Researcher: The target is elongation factor 1-beta from Nitrososphaerota.

Target sequence: MNILVARMKILPNGPGIKASTFEPLIIDILPDGAKIRQITEEPIAFGLFTVFADVEFEDKPGALDVVEEYVNKLEQVSELETIAVSNTSTGVGE

Starting nanobody sequence: EVQLVESGGGVVQPGGSLRLSCVASRIIIELDAMAWYRQTPGNQRDWLATIREGGSTTYADSVKGRFTVSRDNAKNTVYLQMNSLRPEDTALYYCRDIDHKYWGQGTLVTVSS

The predicted pose of the binder on its target:
């Protein structure tokens, strides 16, 4: 059982776009074998948010790149950065 | 295979309450993330709420504070408690197993004075 969790930092492209905005969008676009572990937000200012999505997926070649590609294609995403990946050697996202 | 059956819809006055149920056939609901959606004519299904295996919940802003999702794993059932209903809540309500992408058939809620 080789499961990784990536914490992805999402910069939305406008005000009012937050974790509850991304939940249904990400549910619909994730590839088979990937799922949302949690999604949270930090308000910045003026109705803007940084959104964090923790996505788990099978540890296989290119899997993170596929997840990033799918999320980055959402029109509500201005920038996407994976800031941590959890496995037995990194301890991220746990 | 899993079948999801919604029930509990009906006609209610504004400000009223309804509780919807989503019963899974004898297959496991307890391990899957489950969600409620609603649909009005001519529109796509709108996500309302998700409940995950550990019991954590997330809500759309339009229903937060008025709707509560819960589950009873012993009965393979997910519930949507709807309070303070408004005419704009009139819709066909669906439950969905979002991990395996199954949909129910829907139950109609009409809120009218």
């Amino acid at each position: 059982m080789n499961i990784l969790v990536a914490r992805m930092k999402i910069l939305p492209n406008g005000p009012g776009i937050k974790a509850s905005t991304f939940e249904p969008l990400i549910i619909d676009i994730l590839p088979d074998g990937a799922k949302i572990r949690q999604i949270t937000e930090e308000p910045i200012a003026f109705g803007l948010f940084t959104v964090f999505a923790d996505v788990e997926f099978e540890d296989k070649p290119g899997a993170l790149d596929v997840v990033e590609e799918y999320v980055n294609k959402l029109e509500q995403v201005s920038e996407l950065e994976t800031i941590a990946v959890s496995n037995t050697s990194t301890g991220v996202g746990e | 295979e899993v079948q999801l059956v919604e029930s509990g819809g009906g006609v209610v006055q504004p400000g009223g309450s309804l509780r919807l149920s989503c019963v899974a056939s004898r297959i496991i609901i307890e391990l899957d993330a489950m969600a409620w959606y609603r649909q009005t004519p001519g529109n796509q299904r709108d996500w309302l709420a998700t409940i995950r295996e550990g019991g954590s919940t997330t809500y759309a802003d339009s229903v937060k504070g008025r709707f509560t999702v819960s589950r009873d794993n012993a009965k393979n059932t997910v519930y949507l408690q709807m309070n303070s209903l408004r005419p704009e809540d009139t819709a066909l309500y669906y439950c969905r197993d979002i991990d395996h992408k199954y949909w129910g058939q829907g139950t109609l809620v009409t809120v009218s004075s």

Modeller: All the structures and binding effects we discuss are computed predictions, and none is measured.

Researcher: What happens in the first round, with asparagine in place of Ile98 in the binder's CDR3?

Modeller: It is strongly disfavored by the calculation, so the starting design stays as our template, the best so far. Ile98 rests against the target's helical Ile27, whereas the variant has no reliable bound arrangement. A polar amide probably makes a poor partner for that hydrophobic side chain.

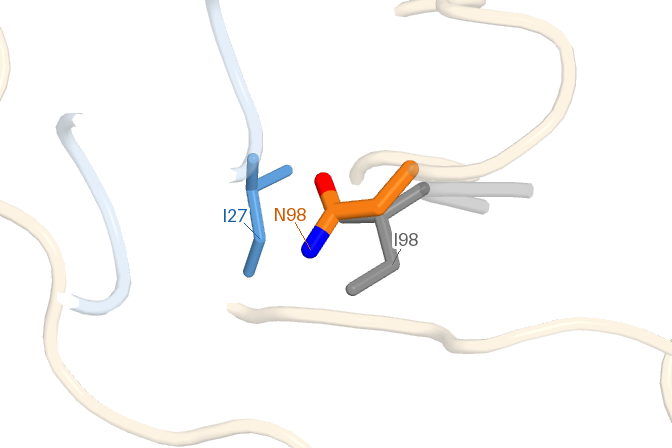
Asparagine in place of Ile98 near target Ile27, with the old side chain gray, the new one orange and the target blue. Here and below, any dashes link polar atoms that lie close in one sampled model; the text goes by what most predictions agree on, which may be fewer bonds.

Researcher: What about asparagine in place of Ala33 in CDR1, with aspartate in place of Glu53 in CDR2?

Modeller: The pair is predicted to boost binding and enters the template. Neither old residue has a stable contact. Now Asn33 hydrogen-bonds to the backbone of target Ile36, and Asp53 forms a salt bridge with target Lys35, although binder Arg52 loses its own bond to that backbone. Short polar side chains seem to suit this strand, but either edit could supply the gain.

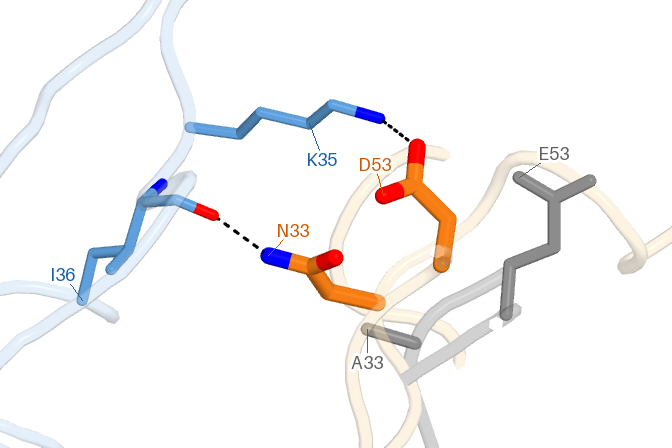
Asparagine in place of Ala33 and aspartate in place of Glu53, with target Lys35 and Ile36.

Researcher: And valine in place of Asn33, with asparagine in place of Thr50 in CDR2?

Modeller: That is a much poorer predicted binder, with no dependable placement on the target. Valine's side chain cannot make the hydrogen bond to target Ile36, and the other edit may disturb the one from Thr50 to target Glu23. Their effects cannot be separated.

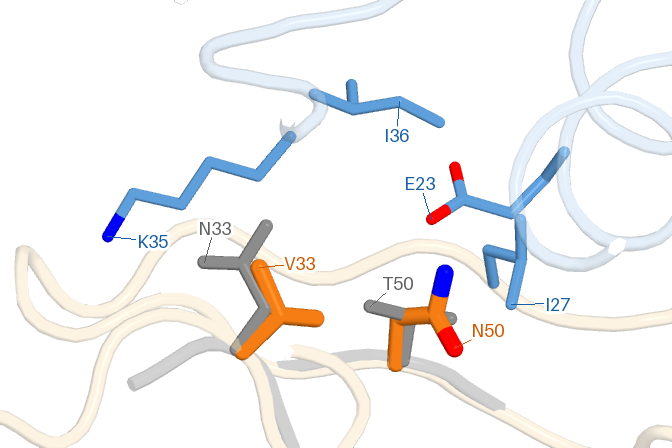
Valine in place of Asn33 and asparagine in place of Thr50, overlaid on the earlier pose beside target Glu23, Ile27, Lys35 and Ile36.

Researcher: How does tyrosine in place of Arg52, in CDR2, fare?

Modeller: On this template it is expected to hurt badly. Arginine forms a salt bridge with target Glu23 and lies against target Ile36 and Gln38. Tyrosine hydrogen-bonds to Glu23 and touches Ile36 and Arg37 instead, while the binder's Thr50 and Thr58 lose packing against the target helix. That looser fit may contribute.

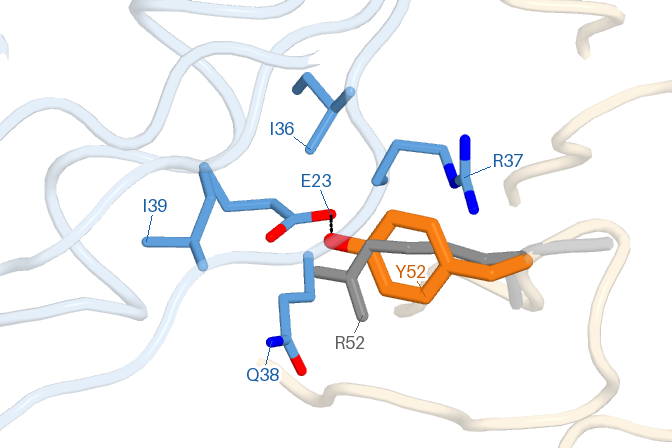
Tyrosine in place of Arg52, with target Glu23 and Ile36 through Ile39.

Researcher: And leucine in place of Arg52?

Modeller: The calculation strongly disfavors it, so arginine stays. No trustworthy complex emerges. Leucine offers target Glu23 neither a charge nor a hydrogen bond, which plausibly leaves that carboxylate short of a partner.

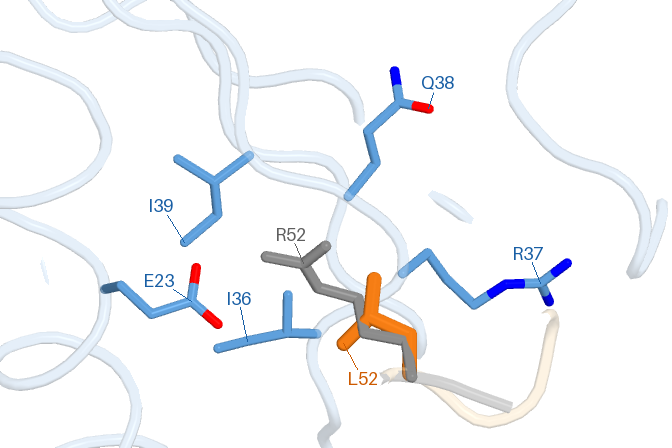
Leucine in place of Arg52, with target Glu23 and Ile36 through Ile39.

Researcher: What follows from alanine in place of Thr50 and isoleucine in place of Arg96, in CDR3?

Modeller: They are predicted to diminish binding sharply, and the variant's position is uncertain. The edits remove both the hydroxyl that bonds to target Glu23 and the charge that pairs with target Asp28. Either loss could matter on this acidic helix.

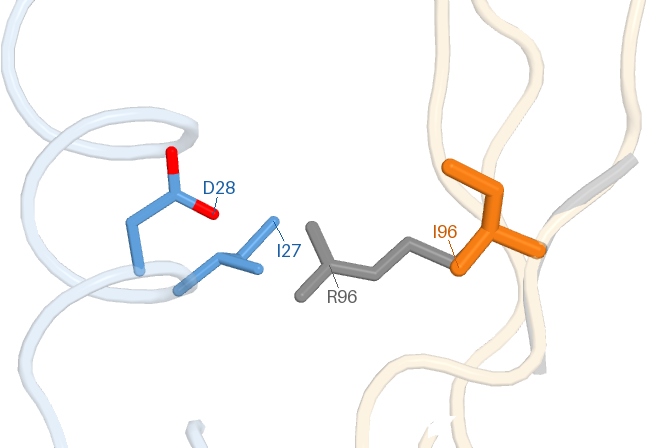
Isoleucine in place of Arg96, overlaid on the earlier pose beside target Ile27 and Asp28.

Researcher: What about aspartate in place of Leu31, in CDR1?

Modeller: This is a better predicted binder and becomes the template. Residue 31 hydrogen-bonds to target Lys35 through its backbone both before and after, and the binder's framework Asp61 gains a hydrogen bond to target Ser20. Extra negative charge may complement the lysine, but no new contact from this side chain explains the gain.

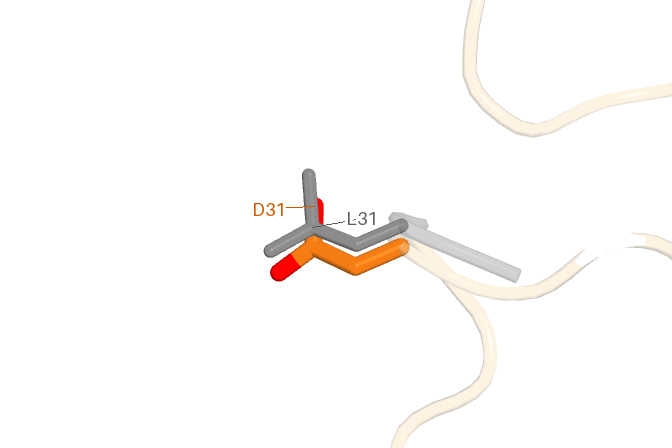
Aspartate in place of Leu31, with no target residue near enough to draw.

Researcher: Suppose we have lysine in place of Arg96 and phenylalanine in place of Ile98?

Modeller: Together they are heavily disfavored by the calculation, which cannot settle on a complex. Lysine keeps the charge but may miss arginine's geometry against target Asp28, while phenylalanine may be too bulky beside target Ile27. This round cannot tell those possibilities apart.

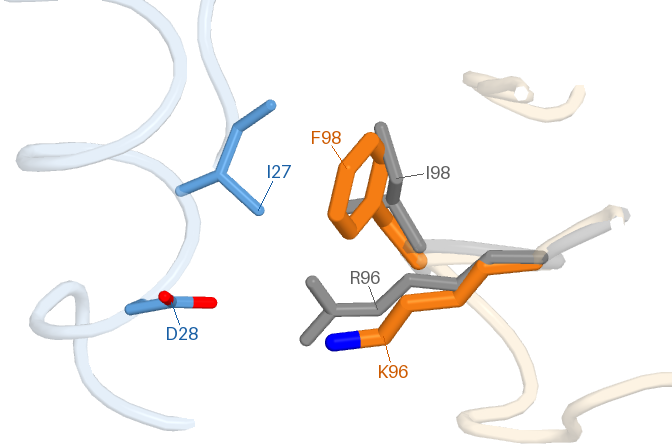
Lysine in place of Arg96 and phenylalanine in place of Ile98, overlaid on the earlier pose beside target Ile27 and Asp28.

Researcher: And serine in place of Asp53, with asparagine in place of Asp99 in CDR3?

Modeller: That is expected to hurt. Both aspartates form salt bridges with target Lys35. Afterward serine offers it a hydrogen bond and asparagine merely rests against it, and binder Asp61 loses its bond to target Ser20. The lysine appears to prefer charged partners.

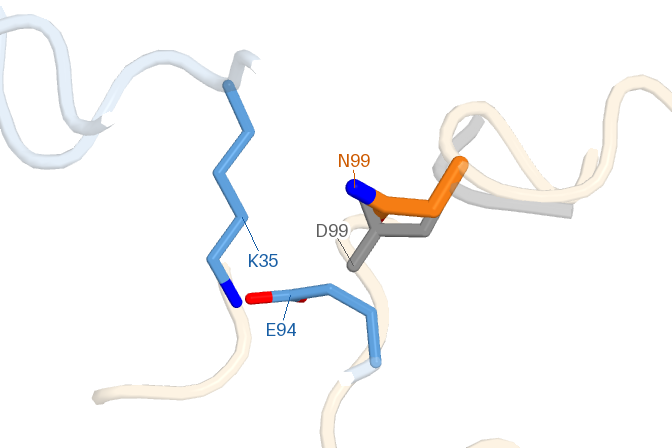
Asparagine in place of Asp99, with target Lys35 and Glu94.

Researcher: What does tyrosine in place of Asp32 do in the binder's CDR1?

Modeller: It is predicted to diminish binding greatly. Neither residue holds a consistent contact with the target. Elsewhere, binder Lys101 loses a salt bridge to the target's own Asp32, and binder Asp99 gains packing against target Lys35. The large ring may shift the loops, though the contacts leave the size of the penalty unexplained.

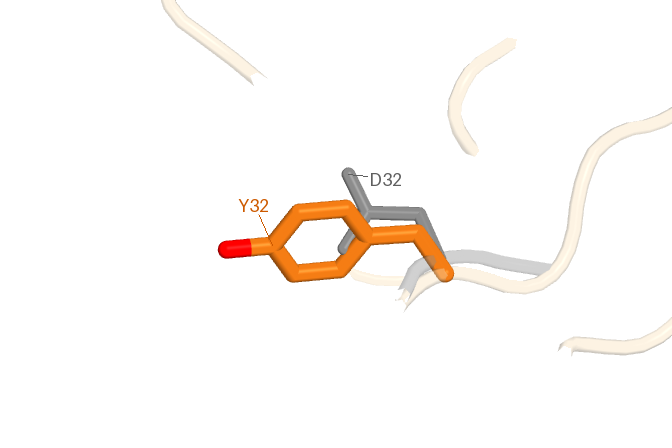
Tyrosine in place of binder Asp32, with no target residue near enough to draw.

Researcher: How about threonine in place of Ile98?

Modeller: Predicted binding is essentially unchanged, and the template keeps isoleucine. Threonine still sits against target Ile27. Binder Asn33 and Asp99 gain packing with target Lys35, and Asp99 adds a backbone hydrogen bond to target Gly33, while binder Asp61 loses its bond to target Ser20. Unlike asparagine, threonine shares isoleucine's beta branching, so shape may matter more here than hydrophobicity.

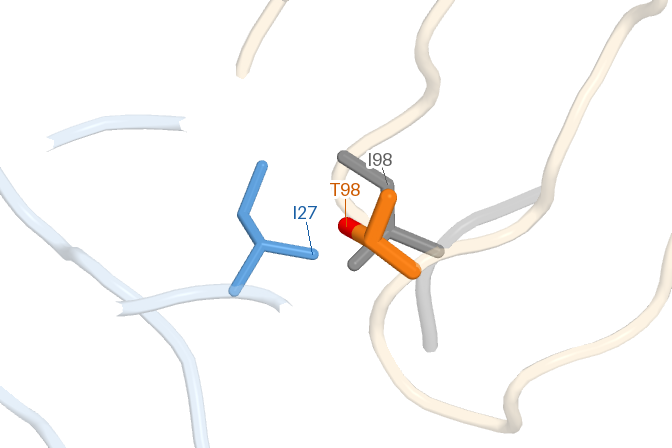
Threonine in place of Ile98, with target Ile27.

Researcher: What about tyrosine in place of Thr50 and arginine in place of Thr58, both in CDR2?

Modeller: The result is a far poorer predicted binder that cannot be placed with confidence. Both threonines touch target Glu23 and hydrogen-bond to it. The replacements can also donate hydrogen bonds, but one or both are probably too large for the space.

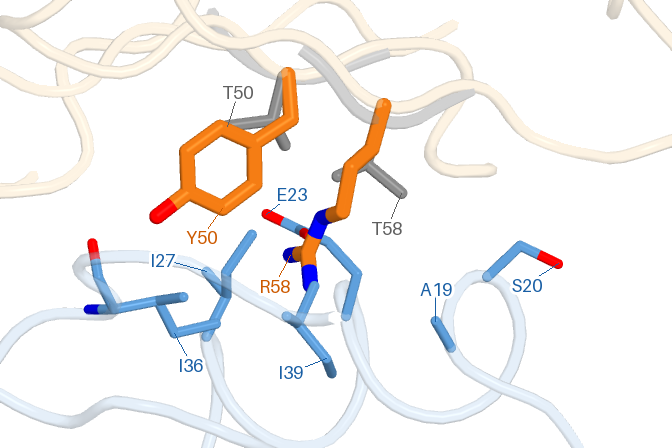
Tyrosine in place of Thr50 and arginine in place of Thr58, overlaid on the earlier pose near target residues including Ser20, Glu23 and Ile27.

Researcher: And arginine in place of Thr50, with aspartate in place of Arg52?

Modeller: The calculation strongly disfavors them and finds no convincing bound structure. Target Glu23 loses its threonine and its original salt-bridge partner. Aspartate would likely repel it, and an arginine at position 50 may not fit well enough to compensate.

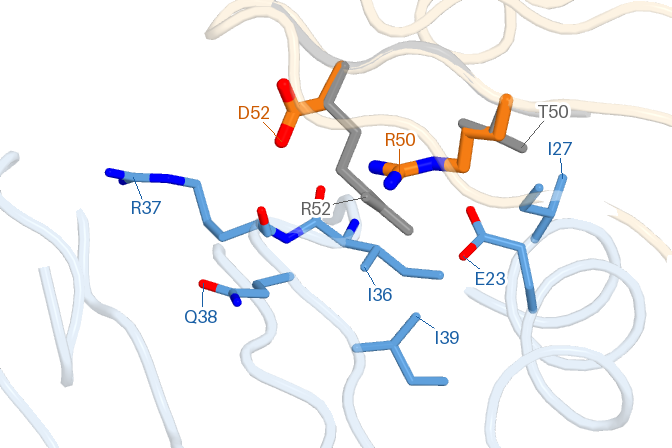
Arginine in place of Thr50 and aspartate in place of Arg52, overlaid on the earlier pose beside target Glu23, Ile27 and Ile36 through Ile39.

Researcher: What comes of asparagine in place of the binder's Asp32, plus serine in place of Asp53?

Modeller: They are expected to hurt. Position 32 has no lasting target contact either way, while serine only grazes target Lys35, where aspartate makes a salt bridge. This again suggests that charge at position 53 is useful, although neither round with serine isolates it.

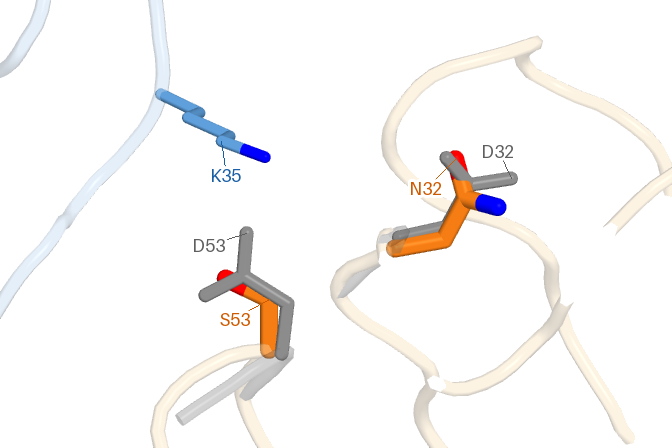
Asparagine in place of Asp32 and serine in place of Asp53, with target Lys35.

Researcher: And proline in place of Ile98?

Modeller: It makes a poorer predicted binder. Proline still meets target Ile27, but binder Asp99 trades its salt bridge with target Lys35 for simple packing. Binder Arg52 also loses contact with target Ile36, and Asp61 its bond to target Ser20. Proline's constrained backbone may reshape CDR3.

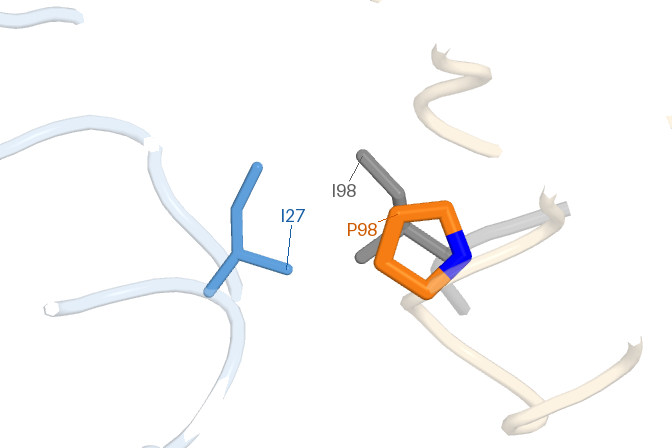
Proline in place of Ile98, with target Ile27.

Researcher: What happens with tyrosine in place of Arg52 and threonine in place of Ile98 together?

Modeller: The combination is favored by the calculation and becomes the template. Tyr52 replaces the salt bridge to target Glu23 with a hydrogen bond and lies against target Glu23, Ile36 and Arg37, while Thr98 keeps the contact with target Ile27. Binder Lys101 exchanges its salt bridge with target Asp32 for a bond to the backbone of target Leu30, and binder Thr58 and Asp61 lose hydrogen bonds.

Threonine alone is neutral, and tyrosine alone is strongly disfavored on the earlier template with Leu31. Tyrosine's value therefore seems to depend on Thr98, Asp31 or both, though the contacts do not fully explain the reversal.

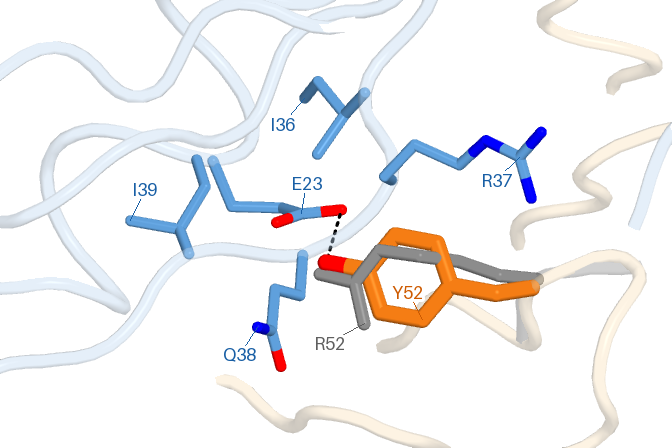
Tyrosine in place of Arg52, with target Glu23 and Ile36 through Ile39.

Researcher: What about valine in place of Ile29 and serine in place of Glu30, in the binder's CDR1?

Modeller: The calculation shows little preference, so the template stands. Neither position engages the target steadily before or after. Binder Tyr52 loses its contact with target Arg37, apparently at little cost.

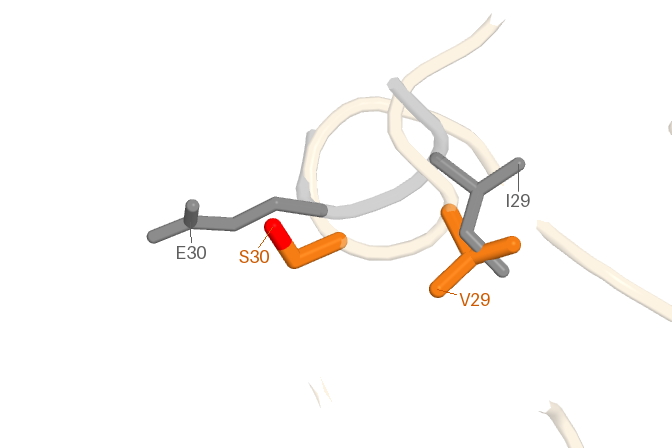
Valine in place of Ile29 and serine in place of Glu30, with no target residue near enough to draw.

Researcher: And glutamate in place of Tyr52, with glutamine in place of Asp99?

Modeller: These are expected to hurt severely, leaving no credible docking arrangement. Glutamate removes the ring's packing and would put a negative charge beside target Glu23, while glutamine cannot keep the salt bridge to target Lys35. Either could be responsible.

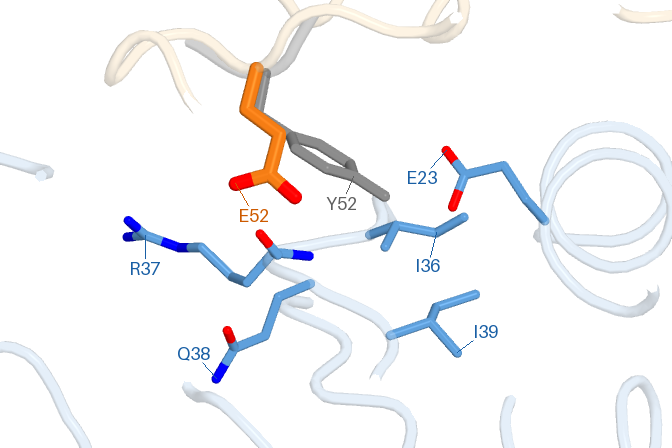
Glutamate in place of Tyr52, overlaid on the earlier pose beside target Glu23 and Ile36 through Ile39.

Researcher: How does valine in place of Ile29 fare with glycine in place of Ser56, in CDR2?

Modeller: Predicted binding stays about level, and neither edit is kept. Old and new residues alike lack persistent target contacts, which probably explains the tolerance.

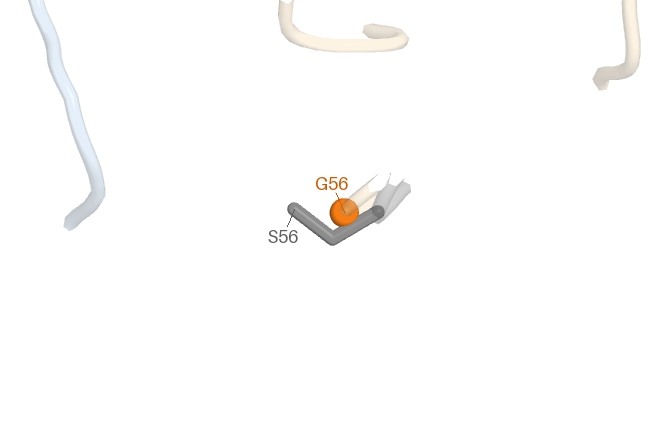
Glycine in place of Ser56, with no target residue near enough to draw.

Researcher: Which design is best overall?

Modeller: The current template, a far better predicted binder than the start. It carries aspartate in place of Leu31, asparagine in place of Ala33, tyrosine in place of Arg52, aspartate in place of Glu53 and threonine in place of Ile98, and its interface is modelled with confidence.

Final sequence: EVQLVESGGGVVQPGGSLRLSCVASRIIIEDDNMAWYRQTPGNQRDWLATIYDGGSTTYADSVKGRFTVSRDNAKNTVYLQMNSLRPEDTALYYCRDTDHKYWGQGTLVTVSS

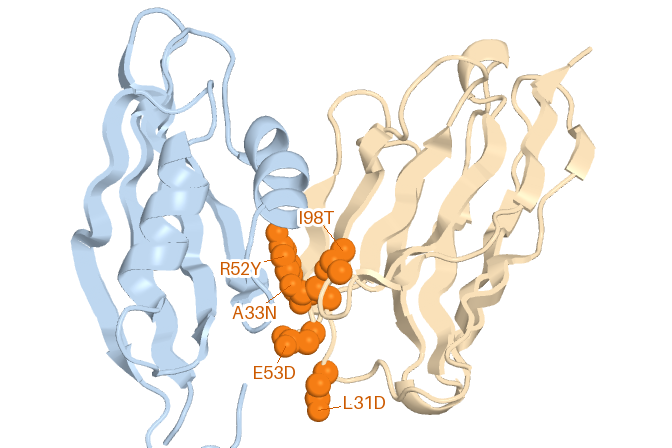
The whole final complex, with the target pale blue, the binder pale orange and side chains that differ from the start as orange spheres.

Researcher: So what does this target want from a binder?

Modeller: Along the target helix, the predictions favor hydrogen-bond donors around Glu23: a small threonine at binder position 50, and tyrosine at 52 when Asp31 and Thr98 accompany it, with arginine preferred in the earlier setting. Binder Thr58 packs alongside, Arg96 pairs with target Asp28, and a beta-branched residue at 98 covers target Ile27. In the framework, unedited throughout, Trp47 lies across target Ser20, Glu23 and Pro24, and Asp61 pairs with target Lys18.

Along the target strand, they favor aspartates at binder positions 53 and 99 for target Lys35, another at 31, and Asn33 for the backbone of target Ile36.

They argue against leucine at binder position 52, asparagine or proline at 98, and tyrosine at 32. Paired edits also suggest avoiding acids at 52, bulk at 50 and 58, replacement of Arg96, and neutral partners for target Lys35.